Designing a minibinder for a Collimonas Imm51 family immunity protein

The binder covers a mixed surface on its target, an Imm51 family immunity protein from Collimonas: one face of a long helix, a neighbouring patch of nonpolar strand residues, and a rim bearing aspartates and a histidine.

Target sequence: MENSLETLRNQNCEMSAKIGELEPGLTTDNATFMPFILIDGHCRALVMFDHSMAFKYHVFLERSTEGWSGNGVDWTSLAEVVAAECLCALTEPVAYDSDADLFSARGCRSTLEKLAFQLQAIYRNDDAIRDLMSRVVAVRAVAPVKFDPQESTRALSYQSRRASRM

Starting binder, 69 residues in three helices: MSREELKEELKEFFKELLELLKEGKKPSKKFSEKFRSIVKELGPGDPEVIVAYRFYVRYYAAYIVSKSR

In silico complex, binder last:
Amino acid sequence: MENSLETLRNQNCEMSAKIGELEPGLTTDNATFMPFILIDGHCRALVMFDHSMAFKYHVFLERSTEGWSGNGVDWTSLAEVVAAECLCALTEPVAYDSDADLFSARGCRSTLEKLAFQLQAIYRNDDAIRDLMSRVVAVRAVAPVKFDPQESTRALSYQSRRASRM
Amino acid sequence: MSREELKEELKEFFKELLELLKEGKKPSKKFSEKFRSIVKELGPGDPEVIVAYRFYVRYYAAYIVSKSR
Repeated sequence: MENSLETLRNQNCEMSAKIGELEPGLTTDNATFMPFILIDGHCRALVMFDHSMAFKYHVFLERSTEGWSGNGVDWTSLAEVVAAECLCALTEPVAYDSDADLFSARGCRSTLEKLAFQLQAIYRNDDAIRDLMSRVVAVRAVAPVKFDPQESTRALSYQSRRASRM
Repeated sequence: MSREELKEELKEFFKELLELLKEGKKPSKKFSEKFRSIVKELGPGDPEVIVAYRFYVRYYAAYIVSKSR
């Protein structure tokens, strides 16, 4: 009697009710900046999930010997360069909390919308991704780094943002 | 695996997501990869895939917001 689609729609209603109890006022925009999602609740975030990142792994893996895999940390590296190039240093800062499965950027809504617009355009164009990867590498090469990989990555990212004025 | 079996796995996937949300946990990487595999096999235009993707997005949004409290 009940089909699969109707069952899933009923489960969606049940989950939405439970989410509304746990996080009142949570909204998501998963269309305007697809595949990036703008989340608004007690904080604001721009996110992209691993299933969306997976469609672009092939571009990043062209340079896997340099440590690129196309995960959320890599998209953070790209986003930091985009922010430095396209957003003023005086704008509200963006805080990243990404991992292998998730790209996540927190900030004020106007900043996140500007970032989302740029990242969406880059996502849709493999050559734009390749070009941005090269700019990240060029910025990393300027940094005087003698740290473990995690410290080197963090220090390079900070110095990258300053150096990108050039 | 048949399309009916894949769609039954989607229903179970959402039951588990609701329980994980109540516990403040995210699904394991293997579980997330299983979801991605099912979506790929059924196709992006499948009506049940569209509903399933919307579930996944809402779940993860709630998880991210709850994590930052």

All structures and binding outcomes here are computed predictions, with no experiment behind them. Each design is made from the current lead and compared with it, beginning with the starting binder. Swapped residues always belong to the binder.

1. Binder K11 rests on target T7, and K22 sits near the like charge of target K18. Do K11→I and K22→D, both in helix 1, make a better binder? Yes, it is predicted to be better, and it becomes the current lead. I11 lies against target S4, T7 and L8, while D22 forms a salt bridge with K18. Wider packing and attraction in place of repulsion may both contribute.

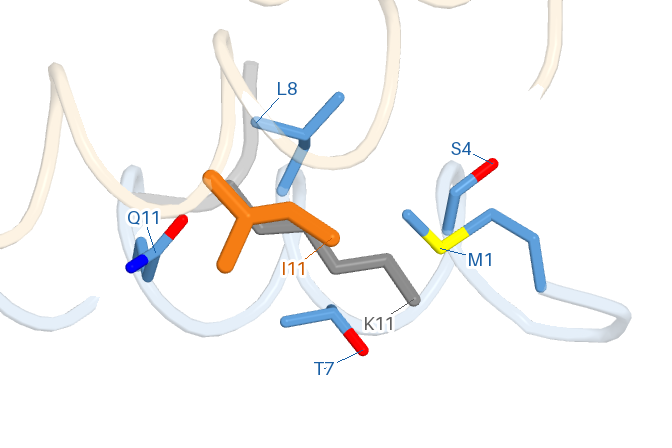
K11→I near target S4, T7, L8 and Q11, with the old side chain gray, the new one orange and target residues blue. Throughout, dashed lines are the polar contacts of just the one model drawn; the text counts only contacts that most of the models share.

2. In helix 1, K7 grazes target M1 and S4, and L17 grazes M15; in helix 3, A61 meets target L26 and I39. Are K7→E, L17→E and A61→V enhancing, neutral or detrimental? Strongly detrimental to predicted affinity, so the lead stays. No reliable bound arrangement emerges. A charge replacing nonpolar L17 might disturb the fold, but no single swap can be blamed.

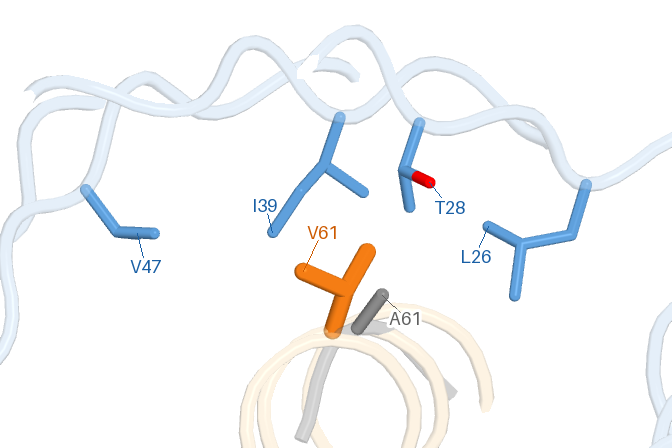
A61→V laid onto the earlier design's pose, near target L26, T28, I39 and V47.

3. S32, in helix 2, has no lasting contact with the target. Is S32→F an upgrade or a downgrade? A large downgrade in predicted binding, and it is dropped. The binder can no longer be placed with confidence. Contacts do not explain this, though a bulky ring may not fit where serine does.

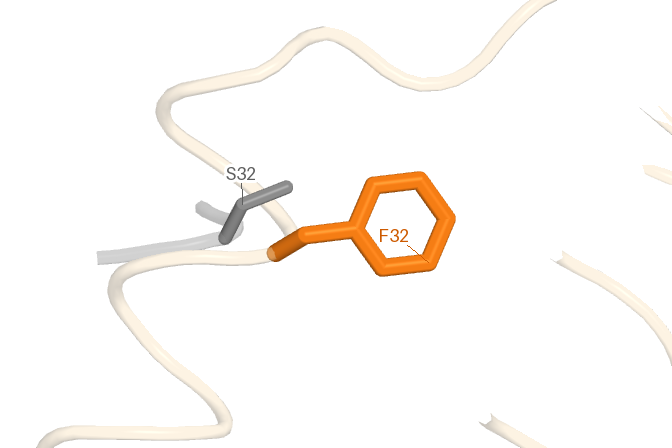
S32→F laid onto the earlier design's pose, with no target residue close enough to draw.

4. R58, in helix 3, only brushes target S16, I19 and L26. Does R58→L improve binding? Yes, in the prediction, and this design takes the lead. L58 settles against target M15 and I19, and binder R54 gains hydrogen bonds to target N30 and the T28 backbone. Leucine probably suits this greasy stretch of helix better than a charged side chain that needs water.

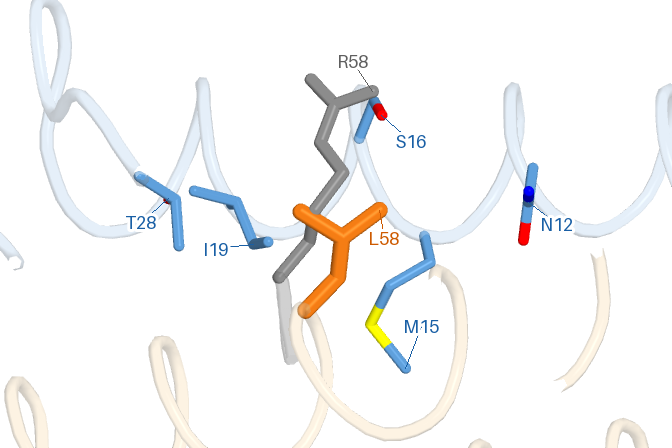
R58→L beside target N12, M15, S16, I19 and T28.

5. Binder D22 pairs with target K18. In helix 3, F55 covers target Q11, N12 and M15, and V57 meets target N30, I37 and F49. Do D22→N, F55→A and V57→L give a better binder? No, a poorer one is predicted, and the lead holds. N22 loses the salt bridge, A55 no longer reaches Q11, and L57 loses N30. The missing charge and ring are both plausible causes.

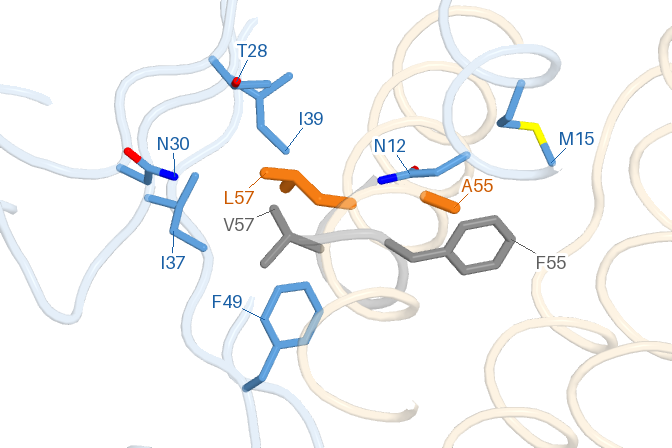
V57→L and F55→A near target N12, M15, N30, I37 and F49.

6. In helix 1, L10 touches target L8, and L18 touches E14, M15 and K18; in helix 3, A62 meets target I19. How do L10→A, L18→F and A62→V affect affinity? The computed effect is strongly detrimental, and none is kept. A10 scarcely reaches L8, F18 loses K18, and V62 adds target E23. Binder R54 loses its hydrogen bonds to target T28 and N30, so the altered sizes may shift how the helices sit.

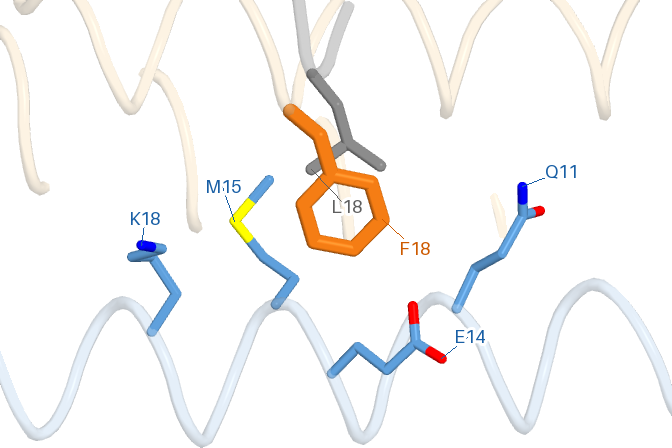
L18→F beside target Q11, E14, M15 and K18.

7. F14, in helix 1, skims target L8 and Q11, while A61 rests on target I39. Are F14→N and A61→I an upgrade or a downgrade? An upgrade in modelled binding, and both carry forward. N14 hydrogen-bonds to target Q11, and I61 spans target I19 and I39. The polar pairing, the fuller nonpolar packing or both could account for the gain.

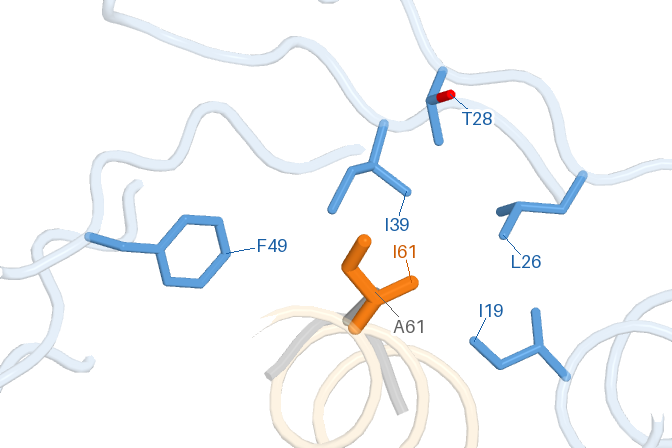
A61→I among target I19, L26, T28, I39 and F49.

8. L21, in helix 1, lies on target M15 and K18, S32 now hydrogen-bonds to target D101, and terminal R69 brushes target L22 and H42. Do L21→N, S32→F and R69→Q improve binding? No, predicted binding is far worse, and the lead is unchanged. The complex has no dependable structure. S32→F is the likeliest cause, since it has the same effect alone in design 3.

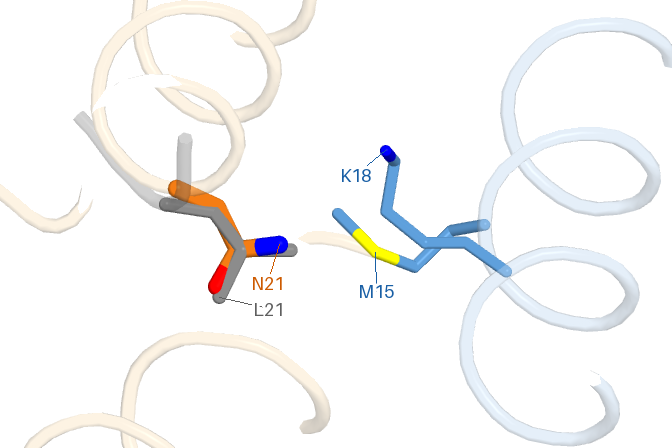
L21→N laid onto the earlier design's pose, near target M15 and K18.

9. Early in helix 1, E4 makes no regular target contact, and K7 just reaches target S4. Is the version with E4→V and K7→Y a better binder? No, it is predicted to be on par, so the lead stays. Y7 leans on target S4, while V4 remains uninvolved. Extra contact at this edge seems to count for little.

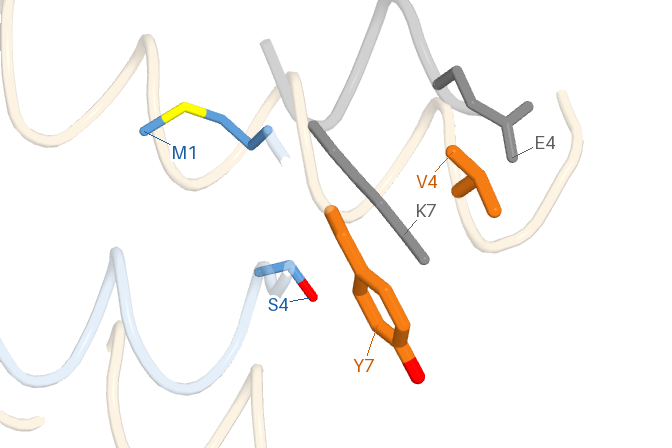
K7→Y and E4→V with target M1 and S4.

10. K29, in helix 2, has no settled target partner, V57 lies against target F49, and R69 grazes target L22 and H42. Are K29→S, V57→D and R69→Q enhancing, neutral or detrimental? Strongly enhancing for predicted affinity, giving a new lead. D57 touches target I37 and hydrogen-bonds to H51, and binder K26 gains a salt bridge with target D101. Neither S29 nor Q69 holds a contact, which suggests that a polar partner for the histidine matters, although D57 is not tested alone.

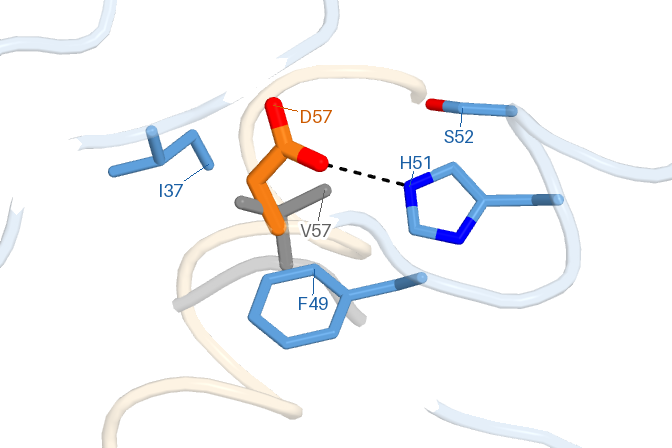
V57→D beside target I37, F49, H51 and S52.

11. P27, in the loop after helix 1, lightly touches target D50. Is P27→A an upgrade or a downgrade? Neither: predicted binding moves sideways, and proline stays. A27 grazes target D101 instead. Binder S32 gains contact with target D50 as binder Y60 loses it, so small changes may cancel.

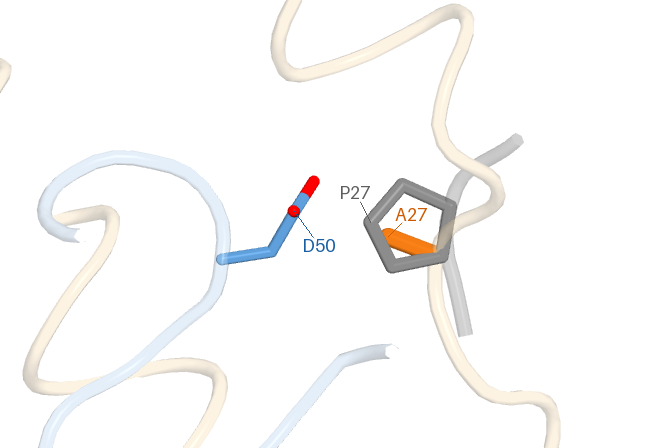
P27→A near target D50.

12. Loop residue K26 forms salt bridges with target D99 and D101, and V51, in helix 3, meets target L5, L8, R9 and N12. Do K26→R and V51→T improve binding? No, they are computed to be roughly neutral and are not kept. R26 pairs with target D97 and D99, and T51 loses L5. Either positive side chain appears to suit this acidic loop.

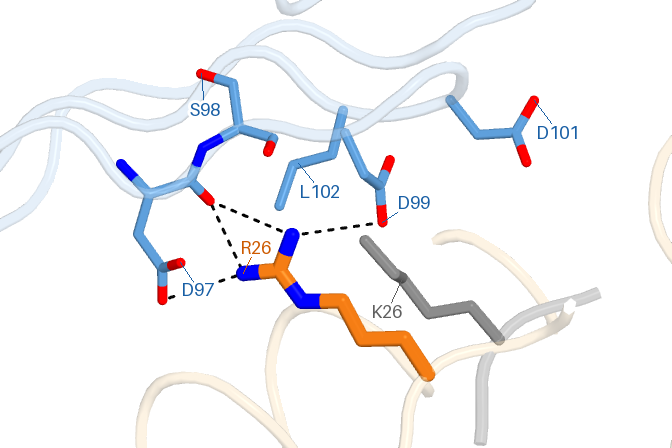
K26→R near target D97, D99 and D101.

13. Y59, in helix 3, makes glancing contact with target M15. Does Y59→F give a better binder than the current lead? No, the two are on par in the prediction, and tyrosine remains. F59 sits more fully against M15, with nothing else changing. The hydroxyl seems unimportant here.

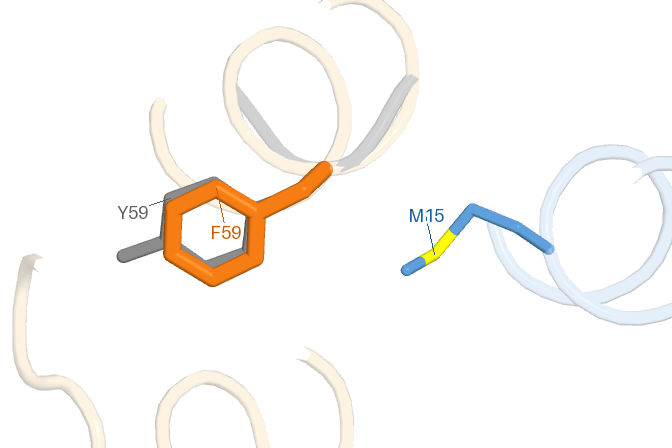
Y59→F beside target M15.

14. Binder S2, at the chain's start, holds no target contact. L21 covers target M15 and K18, and Y53, in helix 3, touches target H51 and hydrogen-bonds to S52. What do S2→T, L21→N and Y53→L do to affinity? They are predicted to enhance it, and all join the lead. T2 stays free, N21 keeps M15, and L53 keeps H51. The swapped residues gain no partners, so the benefit may be indirect: binder R36 regains a salt bridge with target D50 and contact with H51.

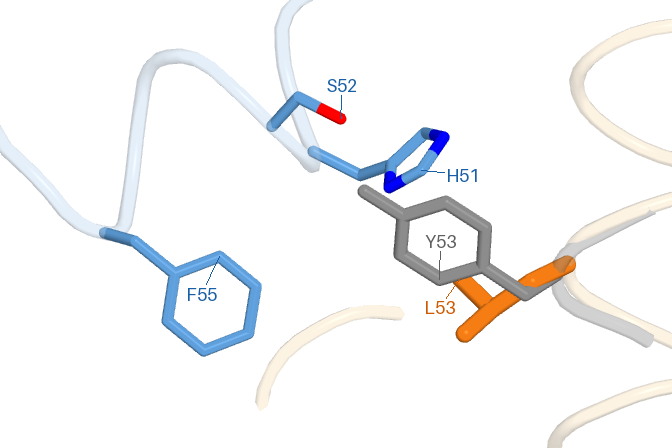
Y53→L near target H51, S52 and F55.

15. R36, in helix 2, pairs with target D50 and lies against H51 and A54. Is R36→Y an upgrade or a downgrade? A downgrade in expected binding, so arginine stays. Y36 keeps those neighbours and hydrogen-bonds to target D50 and the H51 backbone, but binder Y60 loses target L102. Neutral hydrogen bonds probably do not make up for a positive charge beside this acidic rim.

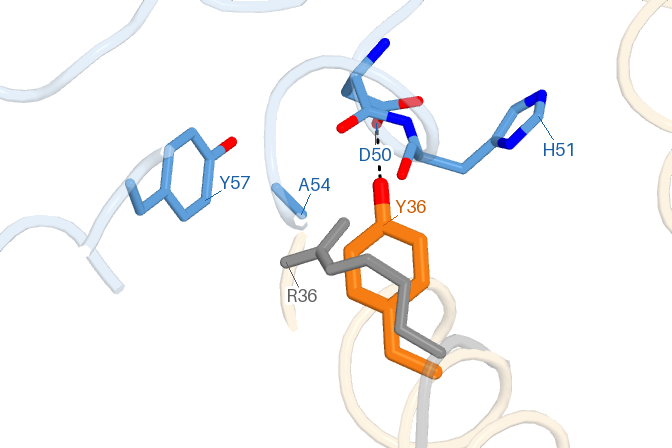
R36→Y among target D50, H51, A54 and Y57.

16. Binder L53 rests on target H51, and I61 nestles among target I19, T28, I39 and F49. Do L53→I and I61→L improve binding? No, they worsen predicted binding and are discarded. I53 hardly reaches H51, L61 keeps only F49, and binder R36 and Y56 lose their bonds to target D50. Since leucine and isoleucine are isomers, branching likely matters at one or both sites.

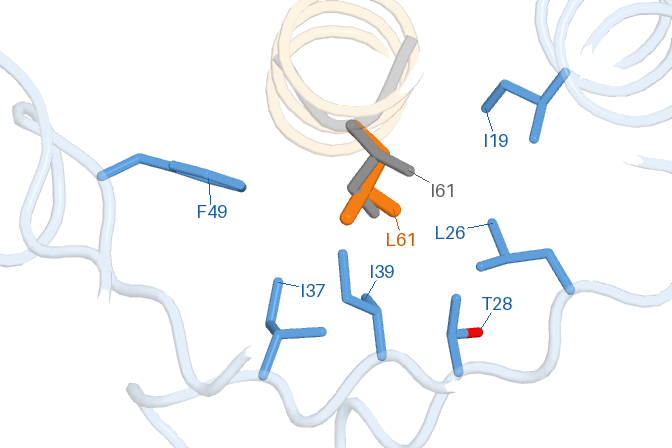
I61→L among target I19, T28, I39 and F49.

17. Binder N21 touches target M15, and Y63, in helix 3, lies on target L102. Do N21→H and Y63→T make a better binder? No, the prediction is a poorer one, and the lead stands. H21 only skims target K18 and L22, while T63 has no stable contact. Uncovering M15, L102 or both may explain the decline.

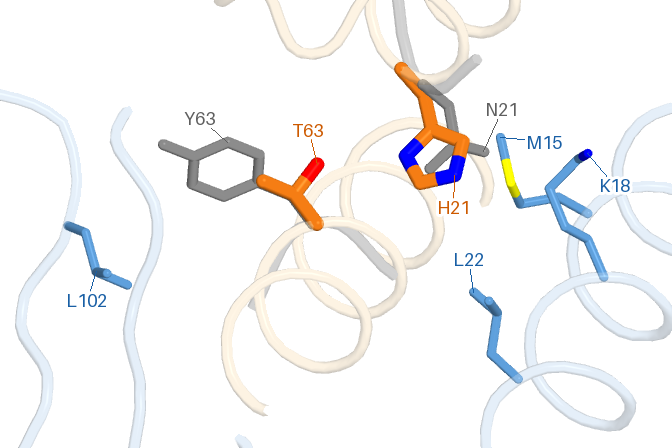
N21→H and Y63→T with target M15, K18, L22 and L102.

The best overall is design 14, which has a confidently modelled interface and is predicted to bind far better than the start. It carries S2→T, K11→I, F14→N, L21→N, K22→D, K29→S, Y53→L, V57→D, R58→L, A61→I and R69→Q.

Final binder: MTREELKEELIEFNKELLELNDEGKKPSSKFSEKFRSIVKELGPGDPEVIVALRFYDLYYIAYIVSKSQ

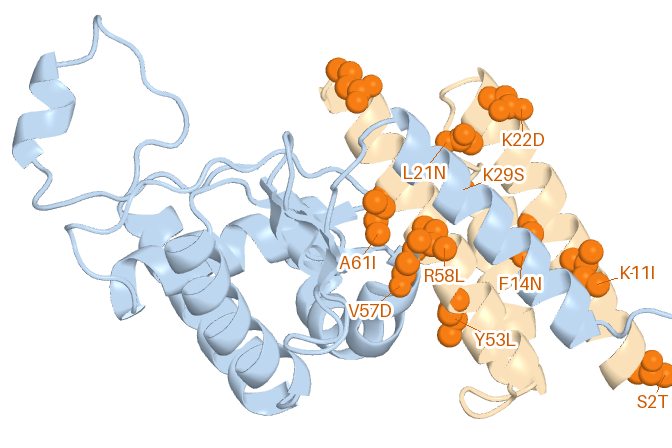
The final complex, with the target pale blue, the binder pale orange and side chains that differ from the start as orange spheres.

Against this target, the predictions favor a nonpolar centre on binder helix 3. Binder F55 and L58 cover the target helix around M15, and binder I61 reaches from target I19 to the strand residues I39 and F49. Leucine at 58 has the clearest support, because it improves predicted binding on its own. On helix 1, binder I11 and L18 extend the cover along the target helix.

Around that centre, the predictions favor matched polar partners: binder N14 for target Q11, binder D22 for target K18, and binder D57 for target H51, though each arrives alongside other swaps. Positive side chains at binder positions 26 and 36 suit the target's aspartates.

The predictions argue against phenylalanine at binder position 32 and tyrosine at 36. Less certainly, since the swaps come in groups, they discourage shrinking binder F55 or Y63 and changing the branching at 53 and 61.